# Refining a nanobody against a DUF4375 protein

The target is a DUF4375 domain-containing protein from Burkholderiales.

Target sequence: MNSELETWILEVGDLVIQRQADGGVSALSEPERAIYRMWLIDYAVRNSGSFGPLEDMDSTALADLATFARDARLLGLASWLALSSDEEAFCATYHDRFDEGCAELKAFYEGSGAQTGS

Starting nanobody, numbered sequentially rather than by an antibody scheme: EVQLVESGGGVVQPGRSLRLSCAASGFTLSGYTMSWVRQAPGKGLEWIGDILFGGTTYYNPSLKSLVTISRDDSTNTLYLQMNSLRAEDTAIYYCAKSRAFFGRYFDLWGKGTLVTVSS

Predicted structure:
């Protein structure tokens, strides 16, 4: 992942998490909920190598993010999340596909005029 | 402004229990992954466990039976309960906040509280 993309996802992620903490998931717009769900998935896979933590945190996170990705026509993200029925395959491709998903989300936010703190 | 402050450390005898506190200010604990880590004299950092959104906890398998992490949202305070303490549990104990992404990348630390387990 290049440093510009990494900076963006960290900054947007921190803002979204703080907004969720202040007002709950209902305070988040749909694009912000997508970032939040990316964070939940990232925690589970990077820290445990499995979907186990998602069962406790938000058992619909993968499905809800997949729905968002299809609706927003984020084809790389949508095709990656379609692999989630096979946990081993999903985790084995995680690093490259996560980076691609972040790039699609960034382009979506910039194309839609969504706030990123610029 | 934004800070974490641990307390409750001290000298305890082996076999006793101890509860550490971590007070957060400037942000709401319940929206973040919060962690306890420790550093024994002359050793590296050892992860103890996490508490996540919604209160779910995950622990270092080697410590799982000895520790419990909890959170009181009304006082914005994180706790570490430690039981059956041993001399090897002597360490500085830290609470820490993770950045949103890329695993346990701690961007805010407390100053630590020393626990000495000594007979």

All structures and outcomes here are computational predictions, not measurements.

## Candidate 1: Tyr58Val + Arg99Asn

Binder Tyr58, in CDR2, rests on target Pro53. Binder Arg99, in CDR3, forms a salt bridge with target Asp14 and a hydrogen bond to the backbone of target Leu10.

The variant shows poorer predicted binding than the starting design, which remains the baseline. No reliable pose emerges. Shorter side chains may give up these contacts, but neither replacement can be blamed alone.

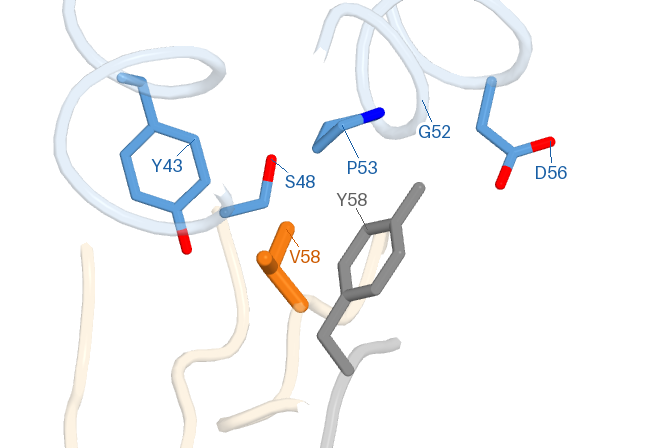
Tyr58Val near target Tyr43, Pro53 and Asp56, with the old side chain gray, the new one orange and target residues blue. These views use one predicted model apiece and draw its polar contacts as dashes; the text goes by what most predictions agree on, which may be fewer bonds.

## Candidate 2: Leu52Lys + Arg99Trp

Binder Leu52, in CDR2, lies against target Tyr43 and Met57, while binder Arg99 pairs with target Asp14.

Predicted binding moves downward, and the binder cannot be placed with confidence. Tryptophan may be too bulky beside target Asp14, or lysine may carry an unwelcome charge into its site.

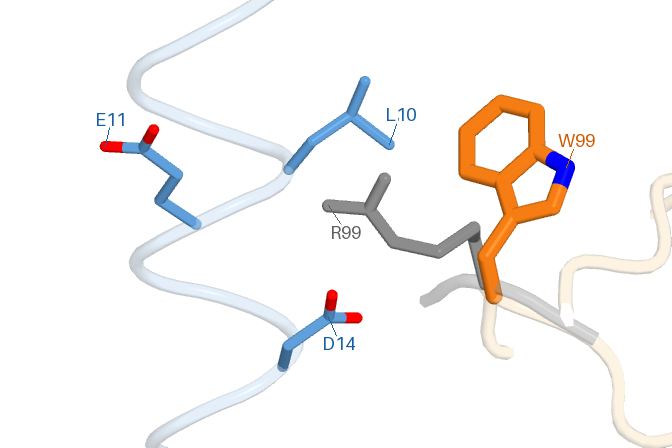
Arg99Trp, overlaid on the baseline pose, near target Leu10, Glu11 and Asp14.

## Candidate 3: Thr28Asn + Phe101Asn

Binder Thr28, in CDR1, has no steady contact. Binder Phe101, in CDR3, nestles among target Ile9, Gly13, Ile35, Met38, Trp39, Asp42 and Phe98.

This candidate is predicted to bind more loosely, and its pose is uncertain. The likelier cause is Phe101Asn, since a small polar amide cannot fill a largely hydrophobic pocket as a ring does.

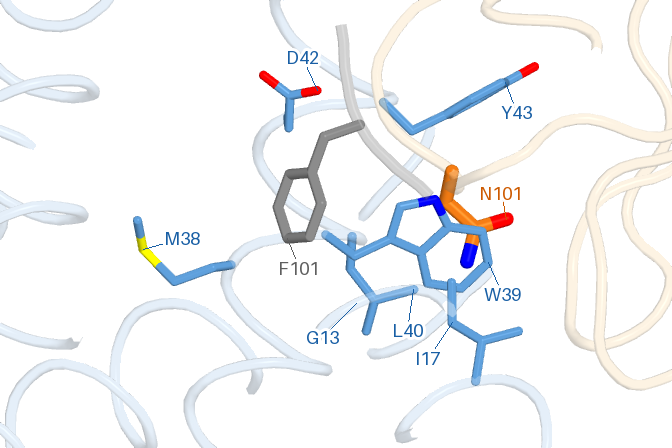
Phe101Asn, overlaid on the baseline pose, near target Gly13, Met38 and Trp39.

## Candidate 4: Tyr32Phe + Leu52Asp

Binder Tyr32, in CDR1, only grazes target Gln18, and binder Leu52 contacts target Tyr43 and Met57.

With these replacements, the modelled binder holds the target more firmly and becomes the baseline. Phe32 settles against target Asp14 and Ile17, and Asp52 hydrogen-bonds to target Tyr43 in place of binder Asp50. Binder Thr28 gains hydrogen bonds to target Gln18 and Asp22, while CDR3 loses contact with target Gly13 through Ala100 and with target Glu6 through Phe102. Removing the hydroxyl may let CDR1 sit closer, though neither replacement is tested alone.

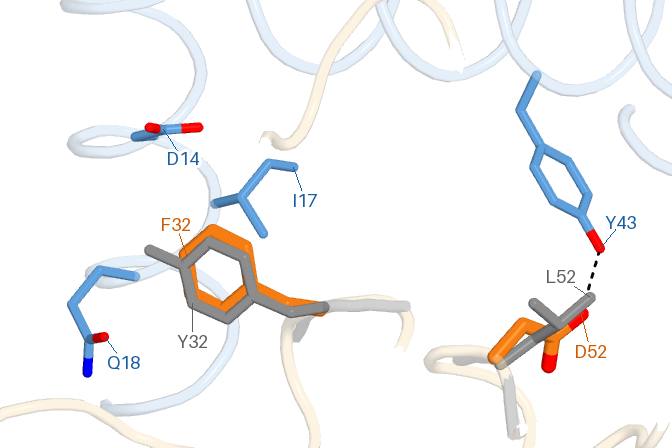
Tyr32Phe + Leu52Asp near target Asp14, Ile17, Gln18 and Tyr43, with the old binder overlaid on the new pose.

## Candidate 5: Thr28Lys + Phe101Asn

Binder Thr28 now bonds to target Gln18 and Asp22 and touches target Ala21. Binder Phe101 still fills its pocket.

If the binder takes both replacements, the complex is expected to form far less readily. No dependable pose results, but losing the ring and threonine's hydroxyl plausibly weakens two anchors at once.

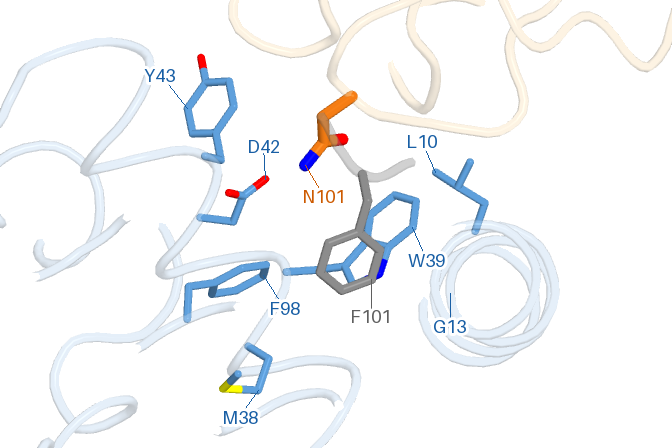
Phe101Asn near target Met38, Trp39 and Phe98.

## Candidate 6: Phe102Asp

Binder Phe102, in CDR3, covers target Met1, Ile9, Leu10 and Phe98, and its backbone bonds to target Asp42.

Our model suggests that Phe102Asp greatly hinders recognition, leaving the pose unresolved. Aspartate probably forfeits the hydrophobic packing and may also repel target Asp42.

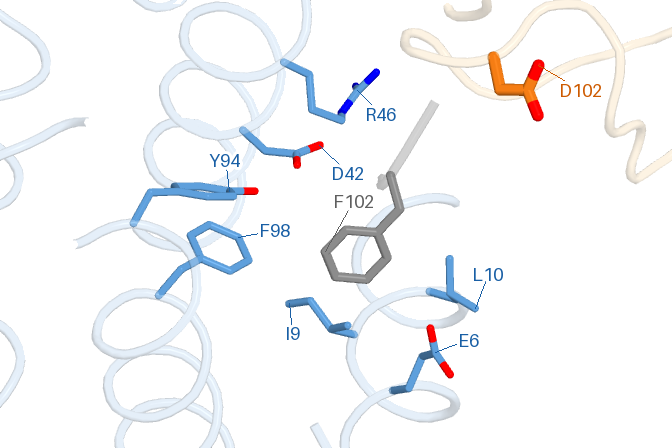
Phe102Asp, overlaid on the baseline pose, near target Ile9, Leu10, Asp42 and Phe98.

## Candidate 7: Ala100Tyr + Phe101Arg

Binder Ala100 touches target Asp14 and Ile17, and its backbone bonds to target Asp14 and Trp39. Its neighbor Phe101 occupies the pocket.

The variant shows far poorer predicted binding, without a trustworthy pose. Tyrosine may crowd the close backbone approach, while arginine would bury a charge among mostly nonpolar residues.

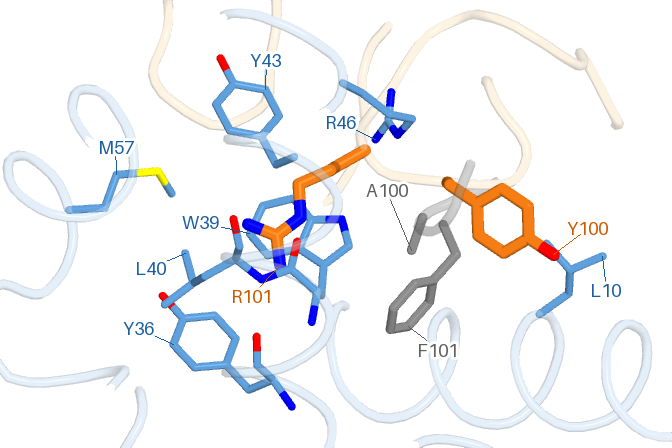
Ala100Tyr + Phe101Arg, overlaid on the baseline pose, near target Trp39, Tyr43 and Arg46.

## Candidate 8: Phe27Tyr + Thr28Val + Asp52Glu + Gly103Ser

Binder Phe27 and Gly103 brush target Gln18 and Arg46, respectively. Binder Thr28 bonds to target Gln18 and Asp22, and binder Asp52 to target Tyr43.

The direction of predicted binding is downward. Val28 keeps touching target Ala21 but loses the hydrogen bonds, Glu52 retains the bond to target Tyr43, and Tyr27 and Ser103 remain marginal. Valine resembles threonine in shape but lacks its hydroxyl, making it the leading suspect.

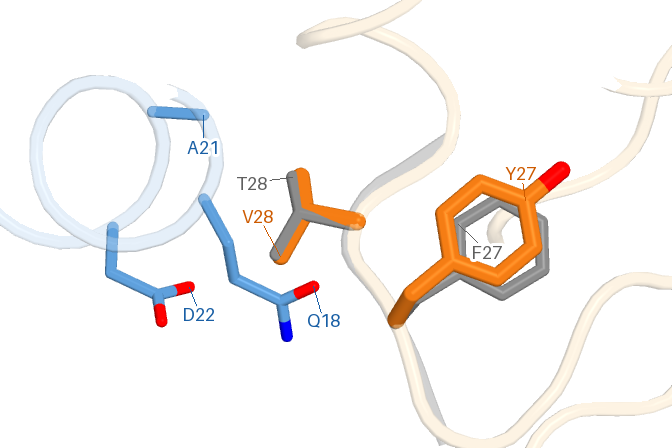
Phe27Tyr + Thr28Val near target Gln18, Ala21 and Asp22.

## Candidate 9: Arg99Tyr

Binder Arg99 lies along target Leu10 and pairs with target Asp14.

This candidate is predicted to bind far more loosely, with no settled pose. The single replacement implicates position 99 directly: a rigid ring probably cannot reproduce arginine's polar contacts in this space.

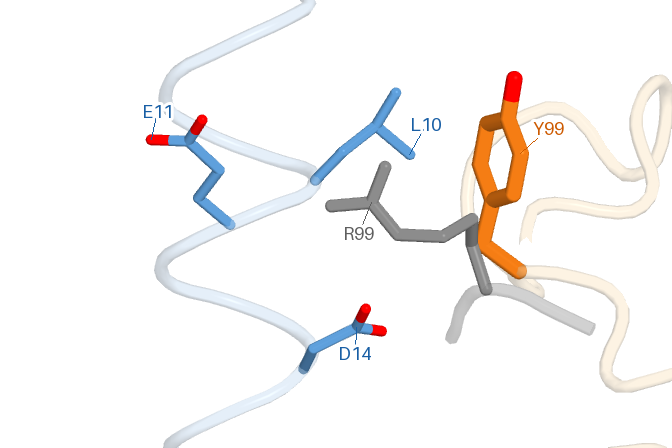
Arg99Tyr near target Leu10, Glu11 and Asp14.

## Candidate 10: Phe101Glu

Binder Phe101 sits in the pocket lined by target Ile35, Met38, Trp39 and their neighbors.

With Phe101Glu, the modelled binder holds the target far less firmly and finds no convincing placement. Burying a carboxylate is likely costly, especially beside target Asp42.

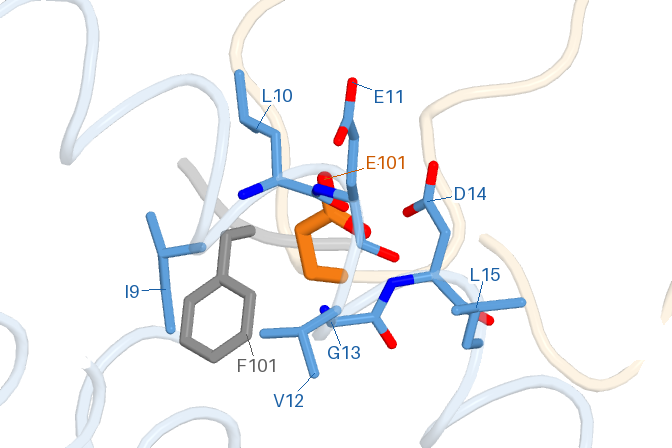
Phe101Glu, overlaid on the baseline pose, near target Ile9, Gly13 and Asp14.

## Candidate 11: Thr28Tyr + Phe101Met

Binder Thr28 bonds to target Gln18 and Asp22, and binder Phe101 supplies the pocket's aromatic ring.

If both are replaced, the complex is expected to form far less readily. The new contacts cannot be assigned. Methionine is nonpolar, so the pocket may need shape as well as hydrophobicity, but bulky Tyr28 could also explain the loss.

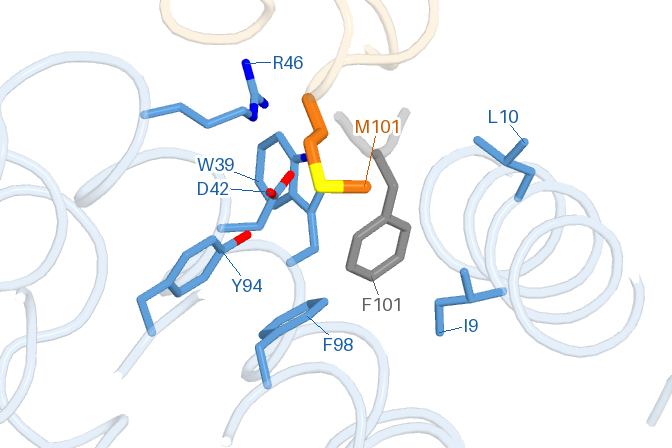
Phe101Met, overlaid on the baseline pose, near target Ile9, Trp39 and Phe98.

## Candidate 12: Thr56Asn

Binder Thr56, in CDR2, makes no consistent target contact.

Our model suggests that Thr56Asn leaves recognition about the same, so the baseline stays. Asn56 adds a hydrogen bond to target Tyr43, which may do little more than replace bonds to water.

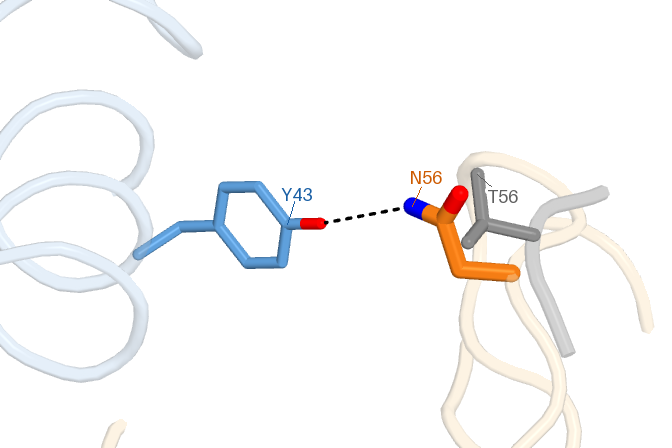
Thr56Asn near target Tyr43.

## Candidate 13: Gly54Leu

Binder Gly54, also in CDR2, has no stable contact with the target.

The Gly54Leu variant shows far better predicted binding and becomes the baseline. Leu54 reaches target Met57. Covering this hydrophobic side chain, without giving up an existing contact, probably accounts for the gain.

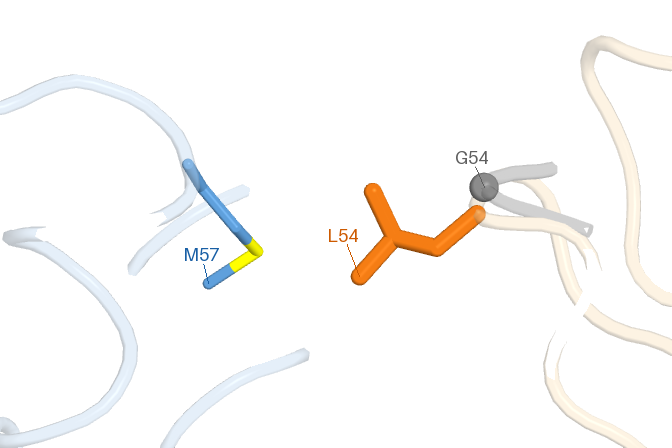
Gly54Leu near target Met57.

## Candidate 14: Leu29Ile + Gly31Ala + Arg99Asn + Asp107Ser

In CDR1, Leu29 has no steady contact and Gly31 skims target Ile17, Ala21 and Trp39. In CDR3, Arg99 pairs with target Asp14, while Asp107 puts a like charge near that same residue.

Predicted binding moves upward, and all four replacements enter the baseline. Asn99 hydrogen-bonds to target Asp14 and still touches target Leu10. Ser107 and Ala31 make only faint contact, and Ile29 none that persists. Binder Thr28 loses target Ala21 and Asp22, and binder Asp52 loses its bond to target Tyr43.

Arg99Asn also appears in the poorer first candidate, so context seems to matter. Removing the repulsive Asp107 may make arginine's positive charge dispensable, although no variant isolates this effect.

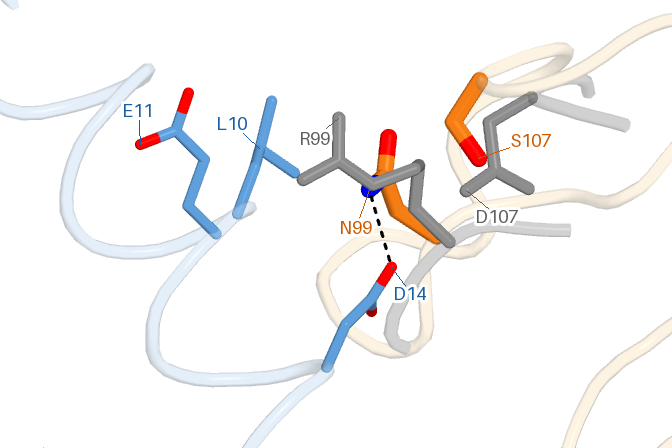
Arg99Asn + Asp107Ser near target Leu10, Glu11 and Asp14.

## Candidate 15: Thr28Glu + Phe53Gly

Binder Thr28 bonds to target Gln18 through side chain and backbone. Binder Phe53, in CDR2, leans on target Trp39, Tyr43 and Met57.

This candidate is predicted to bind far more loosely. Glu28 keeps only the backbone bond and brings negative charge near target Asp22, while Gly53 makes no lasting contact. Repulsion and lost aromatic packing may both contribute.

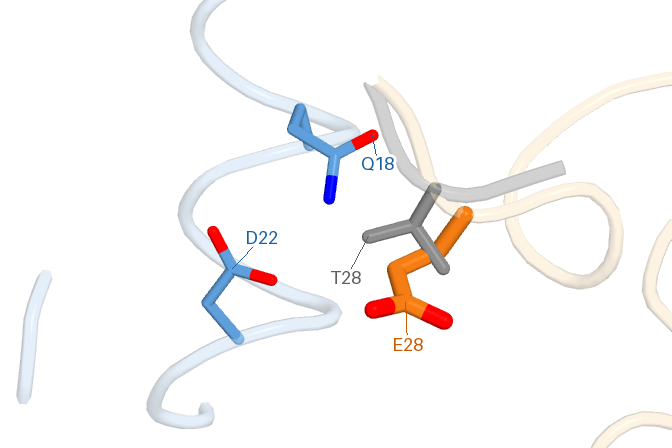
Thr28Glu near target Gln18 and Asp22.

## Candidate 16: Phe32Tyr + Asp52Asn + Asn99Tyr + Ser107Asp

Binder Phe32 rests on target Asp14 and Ile17. Binder Asn99 bonds to that aspartate, Ser107 grazes it, and Asp52 has no steady partner.

With these replacements, the modelled binder holds the target far less firmly. Tyr99 loses the bond to target Asp14, and Asp107 restores the nearby like charge. These costs seem to outweigh new hydrogen bonds from binder Tyr32, Asn52 and Tyr105 to the target's Asp14 backbone, Tyr43 and Glu6, respectively.

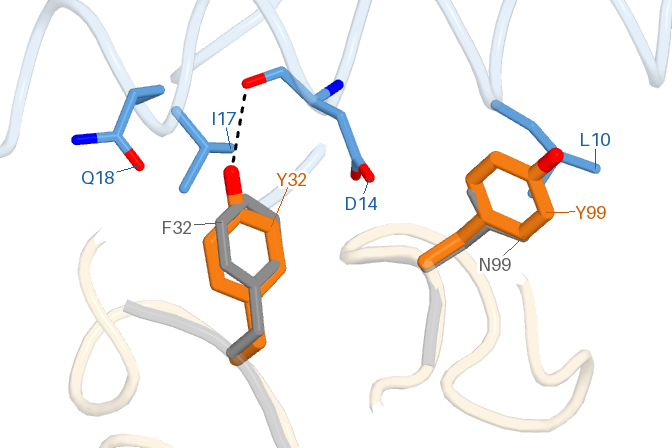
Phe32Tyr + Asn99Tyr near target Leu10, Asp14, Ile17 and Gln18.

## Candidate 17: Ser98Phe

Binder Ser98, in CDR3, only brushes target Asp14.

If the binder takes Ser98Phe, the complex is expected to form about as readily, so the baseline stays. The new ring finds no steady partner. Binder Asp52 bonds to target Tyr43 and binder Tyr105 engages target Glu6, but binder Arg104 loses its salt bridge to that glutamate. These shifts may cancel.

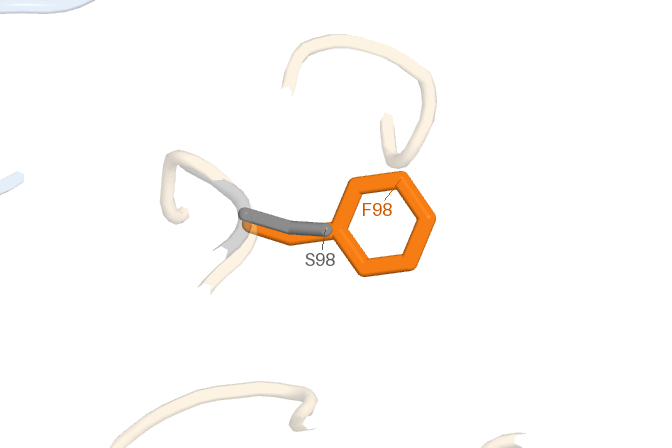
Ser98Phe, with no target residue close enough to be drawn.

## What this target wants from a binder

The best design is candidate 14, with a confident modelled interface and far better predicted binding than the start. It carries Leu29Ile + Gly31Ala + Tyr32Phe + Leu52Asp + Gly54Leu + Arg99Asn + Asp107Ser.

Final sequence: EVQLVESGGGVVQPGRSLRLSCAASGFTISAFTMSWVRQAPGKGLEWIGDIDFLGTTYYNPSLKSLVTISRDDSTNTLYLQMNSLRAEDTAIYYCAKSNAFFGRYFSLWGKGTLVTVSS

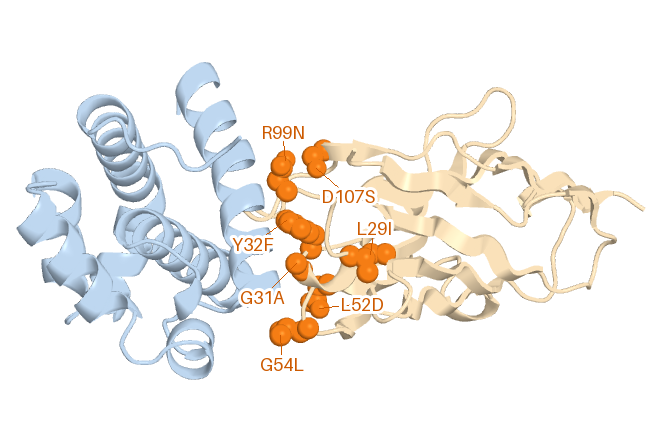
The final complex, with the target pale blue, the binder pale orange and side chains that differ from the start as orange spheres.

The predictions favor an aromatic core in CDR3, with Phe101 in the pocket around target Met38 and Trp39, and Phe102 over target Ile9 and Leu10. Beside them, they favor a small Ala100 whose backbone bonds to target Asp14 and Trp39. That aspartate appears to suit polar or positive partners, here binder Asn99 and Lys97, with a neutral residue at binder position 107. Binder Arg104 pairs with target Glu6.

Around this core, the predictions favor binder Thr28 bonding to target Gln18, binder Phe32 against target Ile17, and hydrophobic Phe53 and Leu54 in CDR2 near target Met57. Leu54 gives the clearest isolated gain, although its own contact is not among the steady ones in the final model.

They disfavor polar or charged replacements at binder positions 101 and 102, and bulky rings at 99. Less certainly, because the evidence comes from combined replacements, they also disfavor removing the ring at 53 and placing acids at 28 or 107, close to the target's own aspartates.